User: The target is a sulfurtransferase from Gammaproteobacteria: MDVEFNPAGFLKNPDDWNEDVMRYIAEREGIELTDEIIDYVKSARAYYQENAVVPPLREFSKMHGGDRKGTHLNKLFHGGPMKKIAMLGGLPQPTGCV
The starting nanobody is: QVQLQESGGGLVQAGGSLRLSCAASGNIPILYLLGWYRQAPGKEREFVAAILLLGTTRYADSVKGRFTISRDNAKNTVYLQMNSLKPEDTAVYYCASIIQGYWGQGTQVTVSS

In silico complex, binder last:
């Protein structure tokens, strides 16, 4: 893998992202990639491409029928869902509560 | 500017079916940001269904197994197939991108017993 990561494990150049990079990050972080998890990651990437921001957890959860605390996403990702989604998606590290 | 137009509402007997359509026009390149919502008289607007980029779907508990959301990217259209309709499904149905603040004008669905 000849792409660069920062010390927090995030992809330095978003243009380097591809499926192999996502799978490498998932293996490194111990995240089991299911079709649902991949869909959330790619949906967040598409949002970022349109809006130039990582969606906040509250808003990302609500747009997919979840509560403002992201109960479903937290369960699916075993905590830290927007951090993990952003990392897996080659997006910037989110700030604040994830 | 984005415009959302719902269609397919109407009066139907309990147990019947309707298919709602939401045609998106203008600069809306990501249809997965659209979901279905409904508002019955005197009640708050509630979530009905959403579809993610690759087709993962989510539903309100009250409609699971009866309603199906789908998408046709070539037509910029999102659909809601509503089967086994009940009087409590009576509402104005909206398609919307709530995170972007876009809402359609709504289509009335009335289910008689």
């Amino acid at each position: 893998m000849d792409v660069e990561f920062n010390p927090a494990g995030f992809l330095k150049n978003p243009d380097d992202w591809n499926e192999d990079v996502m799978r490498y990050i998932a293996e490194r972080e111990g995240i089991e990639l299911t079709d649902e998890i991949i869909d959330y990651v790619k949906s967040a990437r598409a949002y970022y491409q349109e809006n130039a921001v990582v969606p906040p957890l509250r808003e990302f959860s609500k747009m997919h029928g979840g509560d403002r605390k992201g109960t479903h996403l937290n369960k699916l990702f075993h905590g830290g869902p927007m951090k993990k989604i952003a990392m897996l998606g080659g997006l910037p590290q989110p700030t604040g509560c994830v | 500017q984005v415009q959302l137009q719902e269609s397919g509402g109407g009066l139907v007997q309990a147990g019947g079916s309707l298919r709602l359509s939401c045609a998106a026009s203008g600069n809306i390149p990501i249809l997965y940001l659209l979901g279905w919502y409904r508002q019955a008289p005197g009640k708050e607007r509630e979530f009905v269904a959403a579809i993610l980029l690759l087709g993962t779907t989510r539903y309100a508990d009250s409609v699971k197994g009866r309603f199906t959301i789908s998408r046709d990217n070539a037509k910029n259209t999102v659909y809601l197939q509503m089967n086994s309709l009940k009087p409590e499904d009576t509402a104005v149905y909206y398609c919307a991108s709530i995170i972007q603040g876009y809402w359609g004008q709504g289509t009335q669905v009335t289910v008689s017993s």
Where do they meet?

Reply: On a mostly helical site, around target Asp39, Tyr40, Met63 and His64. The nanobody's CDR2 loop hydrogen-bonds to Asp39, while its framework Phe47 rests against His64 and Gly65. Numbering is sequential along each chain. All structures and binding effects here are predicted rather than measured. Each mutant is compared with the parent sequence, the best design so far.

User: What do the nanobody mutations leucine 54 to threonine, threonine 56 to isoleucine and isoleucine 99 to valine do?

Reply: They are predicted to be strongly deleterious. Position 56 loses its hydrogen bonds to target Asp39, and the shorter side chains at 54 and 99 no longer reach target Ile38 and Met63, respectively.

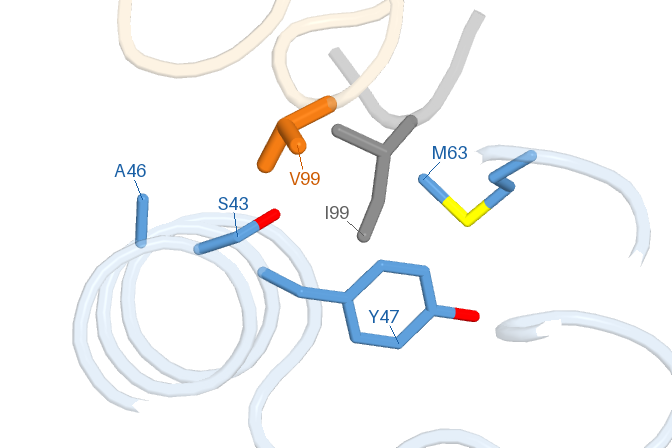
Isoleucine 99 to valine near target Tyr47 and Met63, with the old side chain gray, the new orange and the target blue. Each close-up shows one of several predicted models, with close polar atoms joined by dashes; some don't hold up in repeat predictions, and the text doesn't count them.

User: And leucine 52 to arginine with threonine 56 to valine?

Reply: The modelled interaction gets much weaker, with no reliable pose. Leu52 normally sits against target Asp39, Tyr40 and His64, where arginine may fit poorly, and valine lacks threonine's hydroxyl for bonding to Asp39.

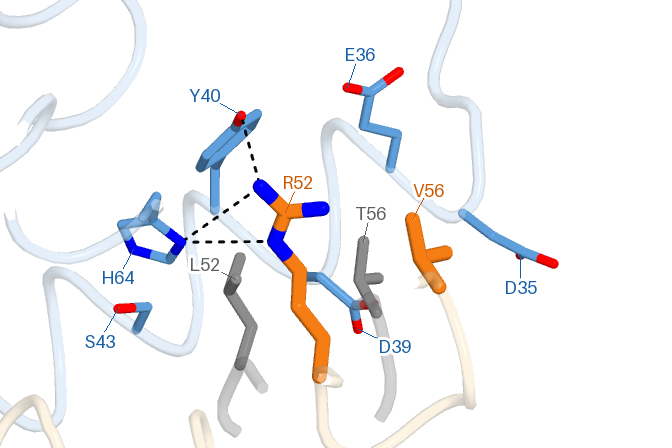
Leucine 52 to arginine and threonine 56 to valine, near target Asp39.

User: Leucine 52 to aspartate with leucine 53 to isoleucine?

Reply: This pair is predicted to be very deleterious. Its placement is uncertain, but aspartate could repel target Asp39.

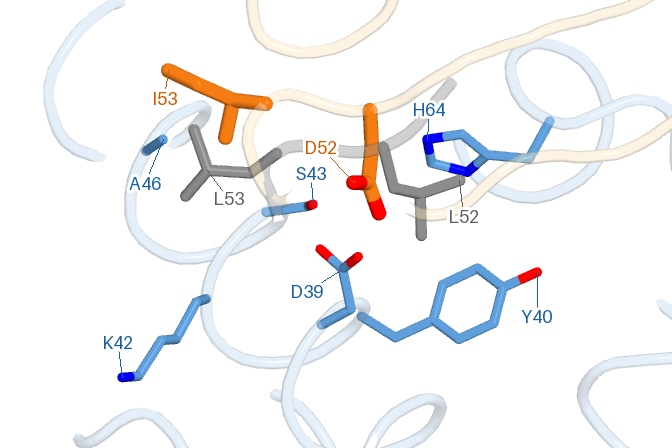
Leucine 52 to aspartate and leucine 53 to isoleucine, near target Asp39 and Lys42.

User: Leucine 33 to glycine with leucine 52 to isoleucine?

Reply: Predicted binding falls sharply, and no clear pose emerges. Glycine removes the side chain touching target Met63, while isoleucine branches closer to the backbone, possibly spoiling the fit.

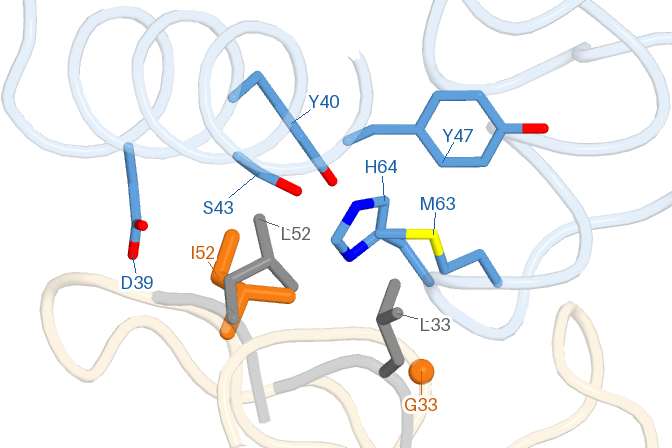
Leucine 33 to glycine and leucine 52 to isoleucine, near target Met63 and His64.

User: What about tyrosine 32 to leucine, leucine 52 to lysine and leucine 53 to glutamate?

Reply: The modelled interaction is far weaker. The pose is unresolved, though burying new charges where the leucines met target Tyr40 and Lys42 could be costly.

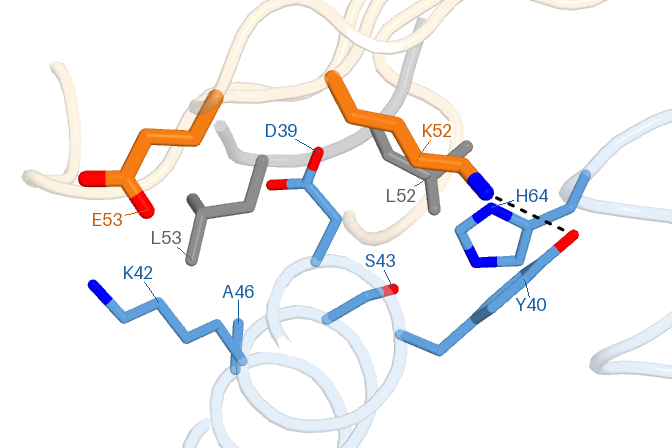
Leucine 52 to lysine and leucine 53 to glutamate, near target Tyr40 and Lys42.

User: Leucine 53 to tryptophan with arginine 58 to asparagine?

Reply: This mutant is predicted to be beneficial and becomes the parent sequence. Asn58 gives up arginine's contacts with target His72, keeps the hydrogen bond to the His64 backbone and adds one to Tyr40. Trp53 keeps a backbone bond to target Asp39 but leaves Lys42. The short amide may suit this spot, although neither mutation is tested alone.

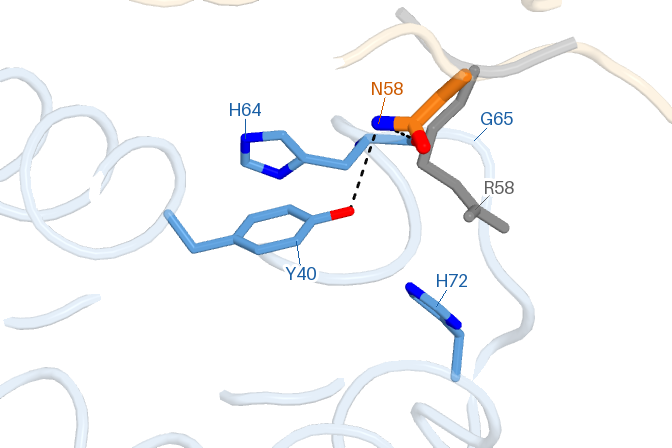
Arginine 58 to asparagine, near target Tyr40, His64 and His72.

User: Leucine 33 to phenylalanine, leucine 52 to phenylalanine and asparagine 58 to serine?

Reply: Together they greatly weaken the modelled interaction. Phe33 shifts from target Met63 and His64 to Lys42 and Ser43, and nanobody positions 52 and 58 both lose target Tyr40.

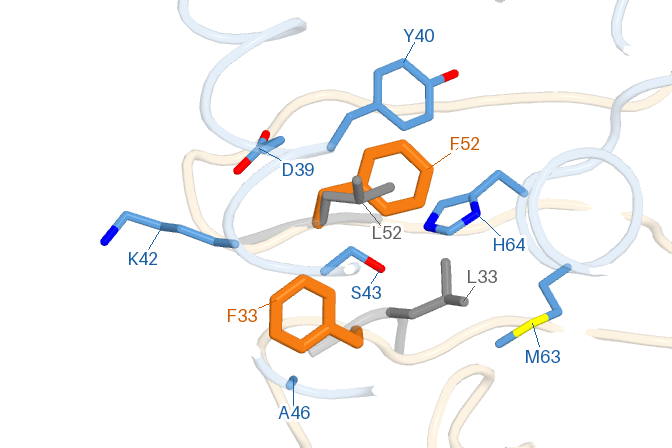
Leucines 33 and 52 to phenylalanine, near target Tyr40, Ser43 and His64.

User: Proline 29 to alanine, isoleucine 30 to valine and isoleucine 98 to alanine?

Reply: The modelled interaction gets stronger, making this the parent sequence. These positions had no stable contacts; now Ala29 meets target Ala46, Val30 meets Glu50 and Ala98 meets Met63. Nanobody Tyr32 moves from Ala46 to Ser43 and hydrogen-bonds to Asp39, while Trp53 loses its backbone bond. Smaller residues may let CDR1 and CDR3 settle closer.

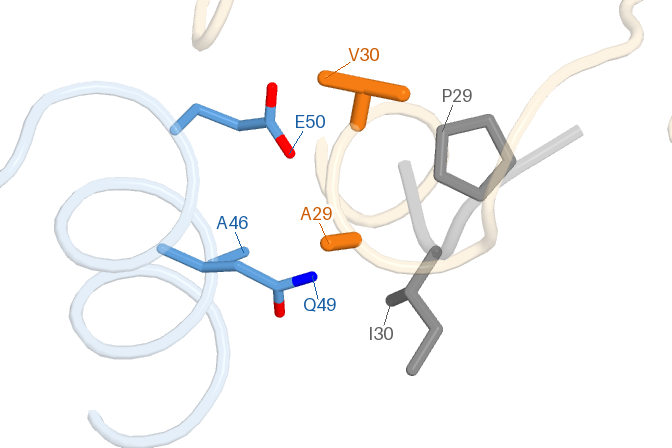
Proline 29 to alanine and isoleucine 30 to valine, near target Ala46 and Glu50.

User: How about leucine 33 to tyrosine, leucine 52 to tryptophan and asparagine 58 to tyrosine?

Reply: They are predicted to be highly deleterious, leaving no dependable pose. All three parent residues touch target His64, so large rings may overcrowd it.

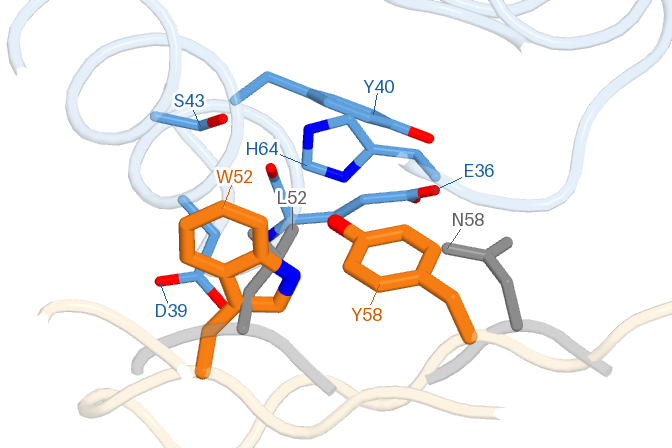
Leucine 52 to tryptophan and asparagine 58 to tyrosine, near target Tyr40 and His64.

User: Alanine 29 to proline with leucine 33 to asparagine?

Reply: The modelled interaction gets weaker. Asn33 trades packing against target Met63 and His64 for hydrogen bonds to Ser43 and His64. Nanobody positions 29 and 30 lose their contacts, and Tyr32 leaves target Asp39.

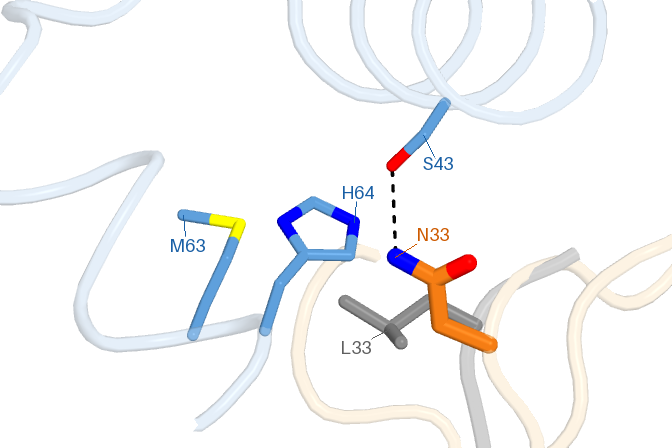
Leucine 33 to asparagine, near target Ser43, Met63 and His64.

User: Alanine 29 to phenylalanine with tyrosine 32 to glutamate?

Reply: A strongly deleterious effect is predicted. Phe29 loses target Ala46, and Glu32 lies there instead of bonding to Asp39, perhaps repelled by its charge. Nanobody Val30 and Leu33 also lose their packing.

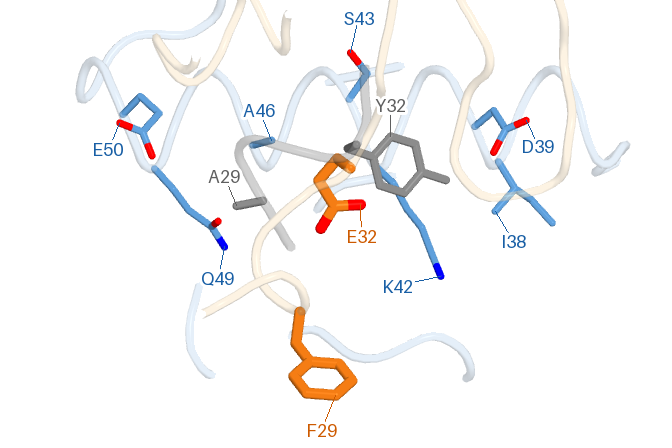
Alanine 29 to phenylalanine and tyrosine 32 to glutamate, near target Asp39 and Ala46.

User: Leucine 33 to isoleucine, leucine 52 to histidine and leucine 54 to lysine?

Reply: The modelled interaction becomes much weaker. Without a trustworthy pose, disrupted nonpolar packing around target Ile38 and Tyr40 is only a possible cause.

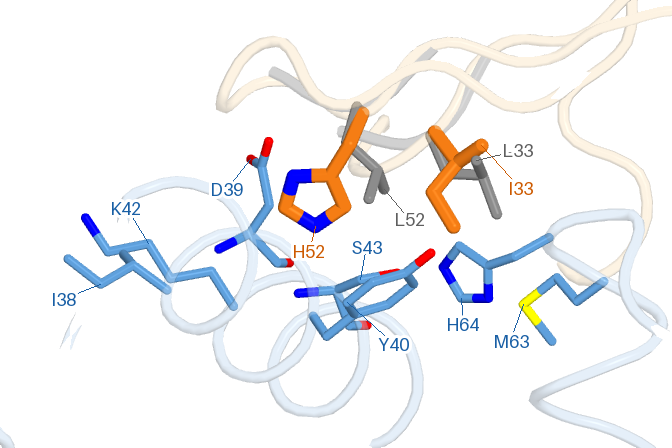
Leucine 33 to isoleucine and leucine 52 to histidine, near target Tyr40 and Met63.

User: Isoleucine 28 to serine with leucine 33 to asparagine?

Reply: This is predicted to be deleterious. Position 28 has no lasting contact either way. Asn33 bonds to the backbone of target Met63, but leucine's packing disappears, as do contacts from nanobody Ala29 and Val30. Hydrogen bonding again seems a poor substitute.

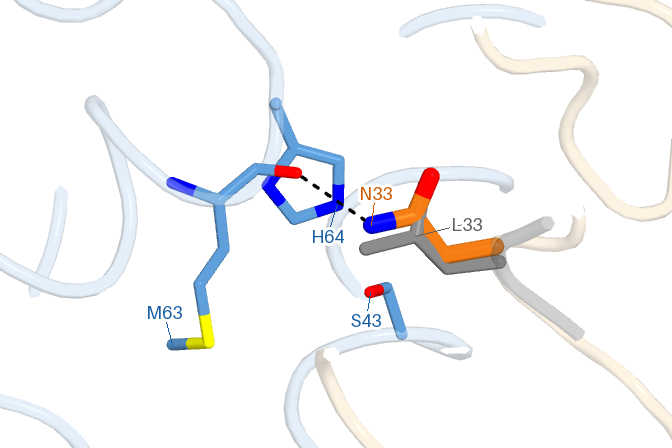
Leucine 33 to asparagine, beside target Met63 and His64.

User: Glycine 55 to lysine, threonine 56 to tyrosine and isoleucine 99 to histidine?

Reply: Expected binding drops steeply, and the nanobody cannot be placed reliably. Added bulk may break CDR2's bonds to target Asp39, while histidine may fit poorly against Ala46 and Tyr47.

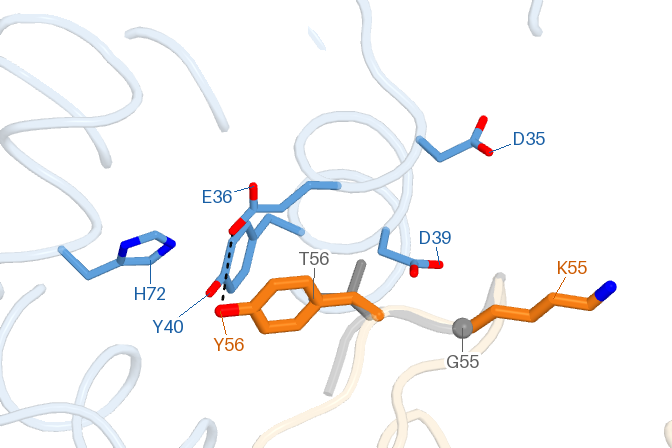
Glycine 55 to lysine and threonine 56 to tyrosine, near target Glu36 and Asp39.

User: Isoleucine 28 to serine, leucine 33 to valine and threonine 57 to alanine?

Reply: The mutant is predicted to be neutral, so the parent sequence stays. Positions 28 and 57 have no stable contacts before or after. Val33 keeps target His64 but loses Met63; gains elsewhere, at Ala46 and Gln49, may offset this and losses at Ile38 and Glu50.

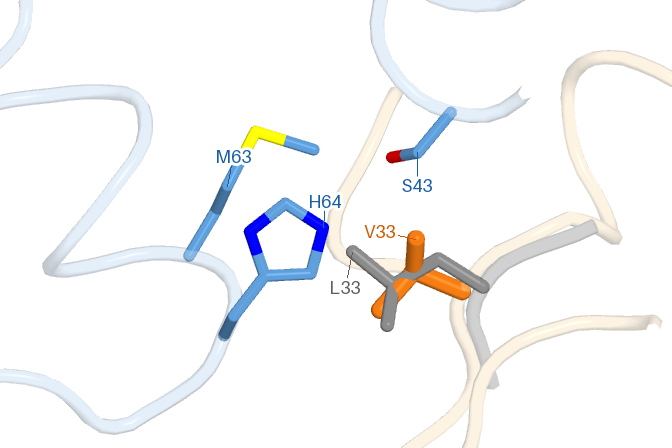
Leucine 33 to valine, near target Met63 and His64.

User: Tyrosine 32 to arginine, leucine 33 to phenylalanine and leucine 52 to asparagine?

Reply: The modelled interaction weakens greatly. The replaced residues cover the target from Asp39 to His64, but there is no settled pose to show which loss matters.

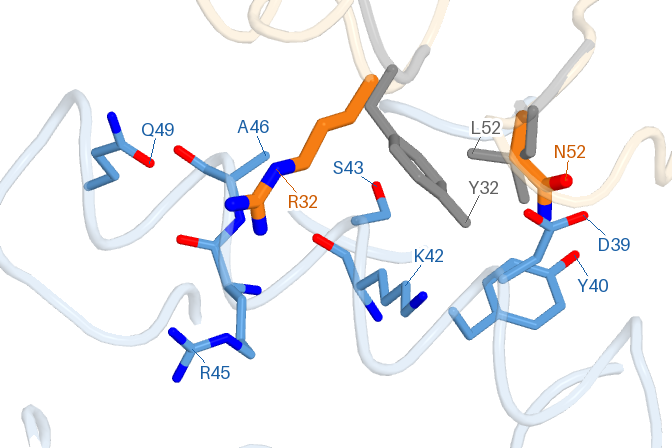
Tyrosine 32 to arginine and leucine 52 to asparagine, near target Asp39 and Ser43.

User: Tyrosine 32 to tryptophan, leucine 54 to glycine and glycine 55 to aspartate?

Reply: These are predicted to be severely deleterious. Trp32 loses the hydrogen bond to target Asp39, and Gly54 keeps its backbone bond but loses packing against Ile38. Asp55 only grazes Asp39, plausibly because like charges repel.

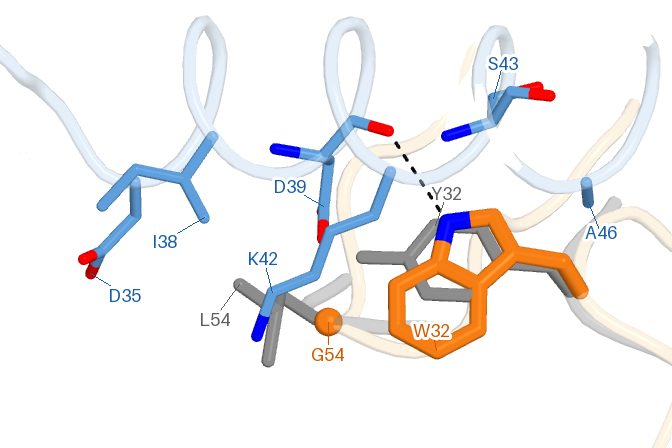
Tyrosine 32 to tryptophan and leucine 54 to glycine, near target Ile38 and Asp39.

User: Alanine 29 to glycine, tyrosine 32 to aspartate and leucine 52 to threonine?

Reply: The modelled interaction is much weaker, and its geometry uncertain. Each mutation removes packing surface, and aspartate may also repel target Asp39.

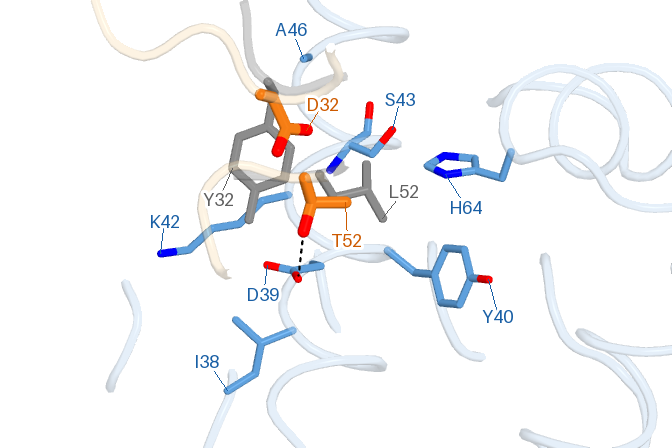
Tyrosine 32 to aspartate and leucine 52 to threonine, near target Asp39 and Tyr40.

User: Which design comes out best?

Reply: The one carrying Ala29, Val30, Trp53, Asn58 and Ala98, predicted to bind far better than the start: QVQLQESGGGLVQAGGSLRLSCAASGNIAVLYLLGWYRQAPGKEREFVAAILWLGTTNYADSVKGRFTISRDNAKNTVYLQMNSLKPEDTAVYYCASAIQGYWGQGTQVTVSS

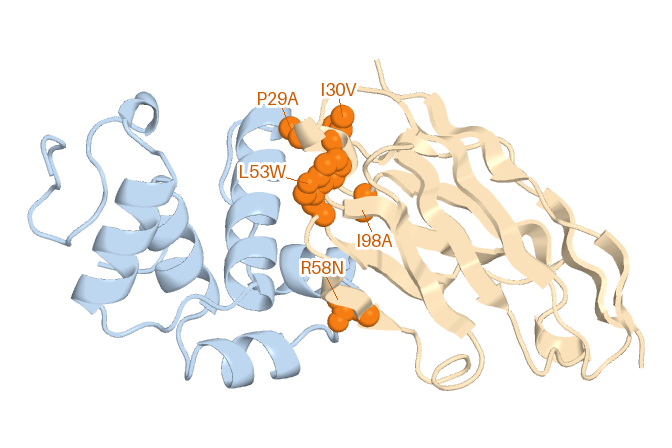
The final complex, with the target pale blue, the nanobody pale orange and mutated side chains as orange spheres.

User: What does this target want from a binder?

Reply: The predictions favor surrounding target Asp39 with hydrogen bonds, from the binder's backbone at 54 to 56 and the hydroxyls of Thr56 and Tyr32. They favor medium aliphatic side chains nearby: Leu52 against target Tyr40 and His64, Leu54 against Ile38, and leucine or perhaps valine at 33 against His64. Binder Asn58 bridges target Tyr40 and His64 with a short amide, small residues suit positions 29, 30 and 98, and Ile99 covers target Ala46 and Tyr47.

They disfavor rings or asparagine at binder position 33, acidic residues beside target Asp39, and replacing Leu52. Because the mutations always come in groups, these preferences for individual positions remain inferences.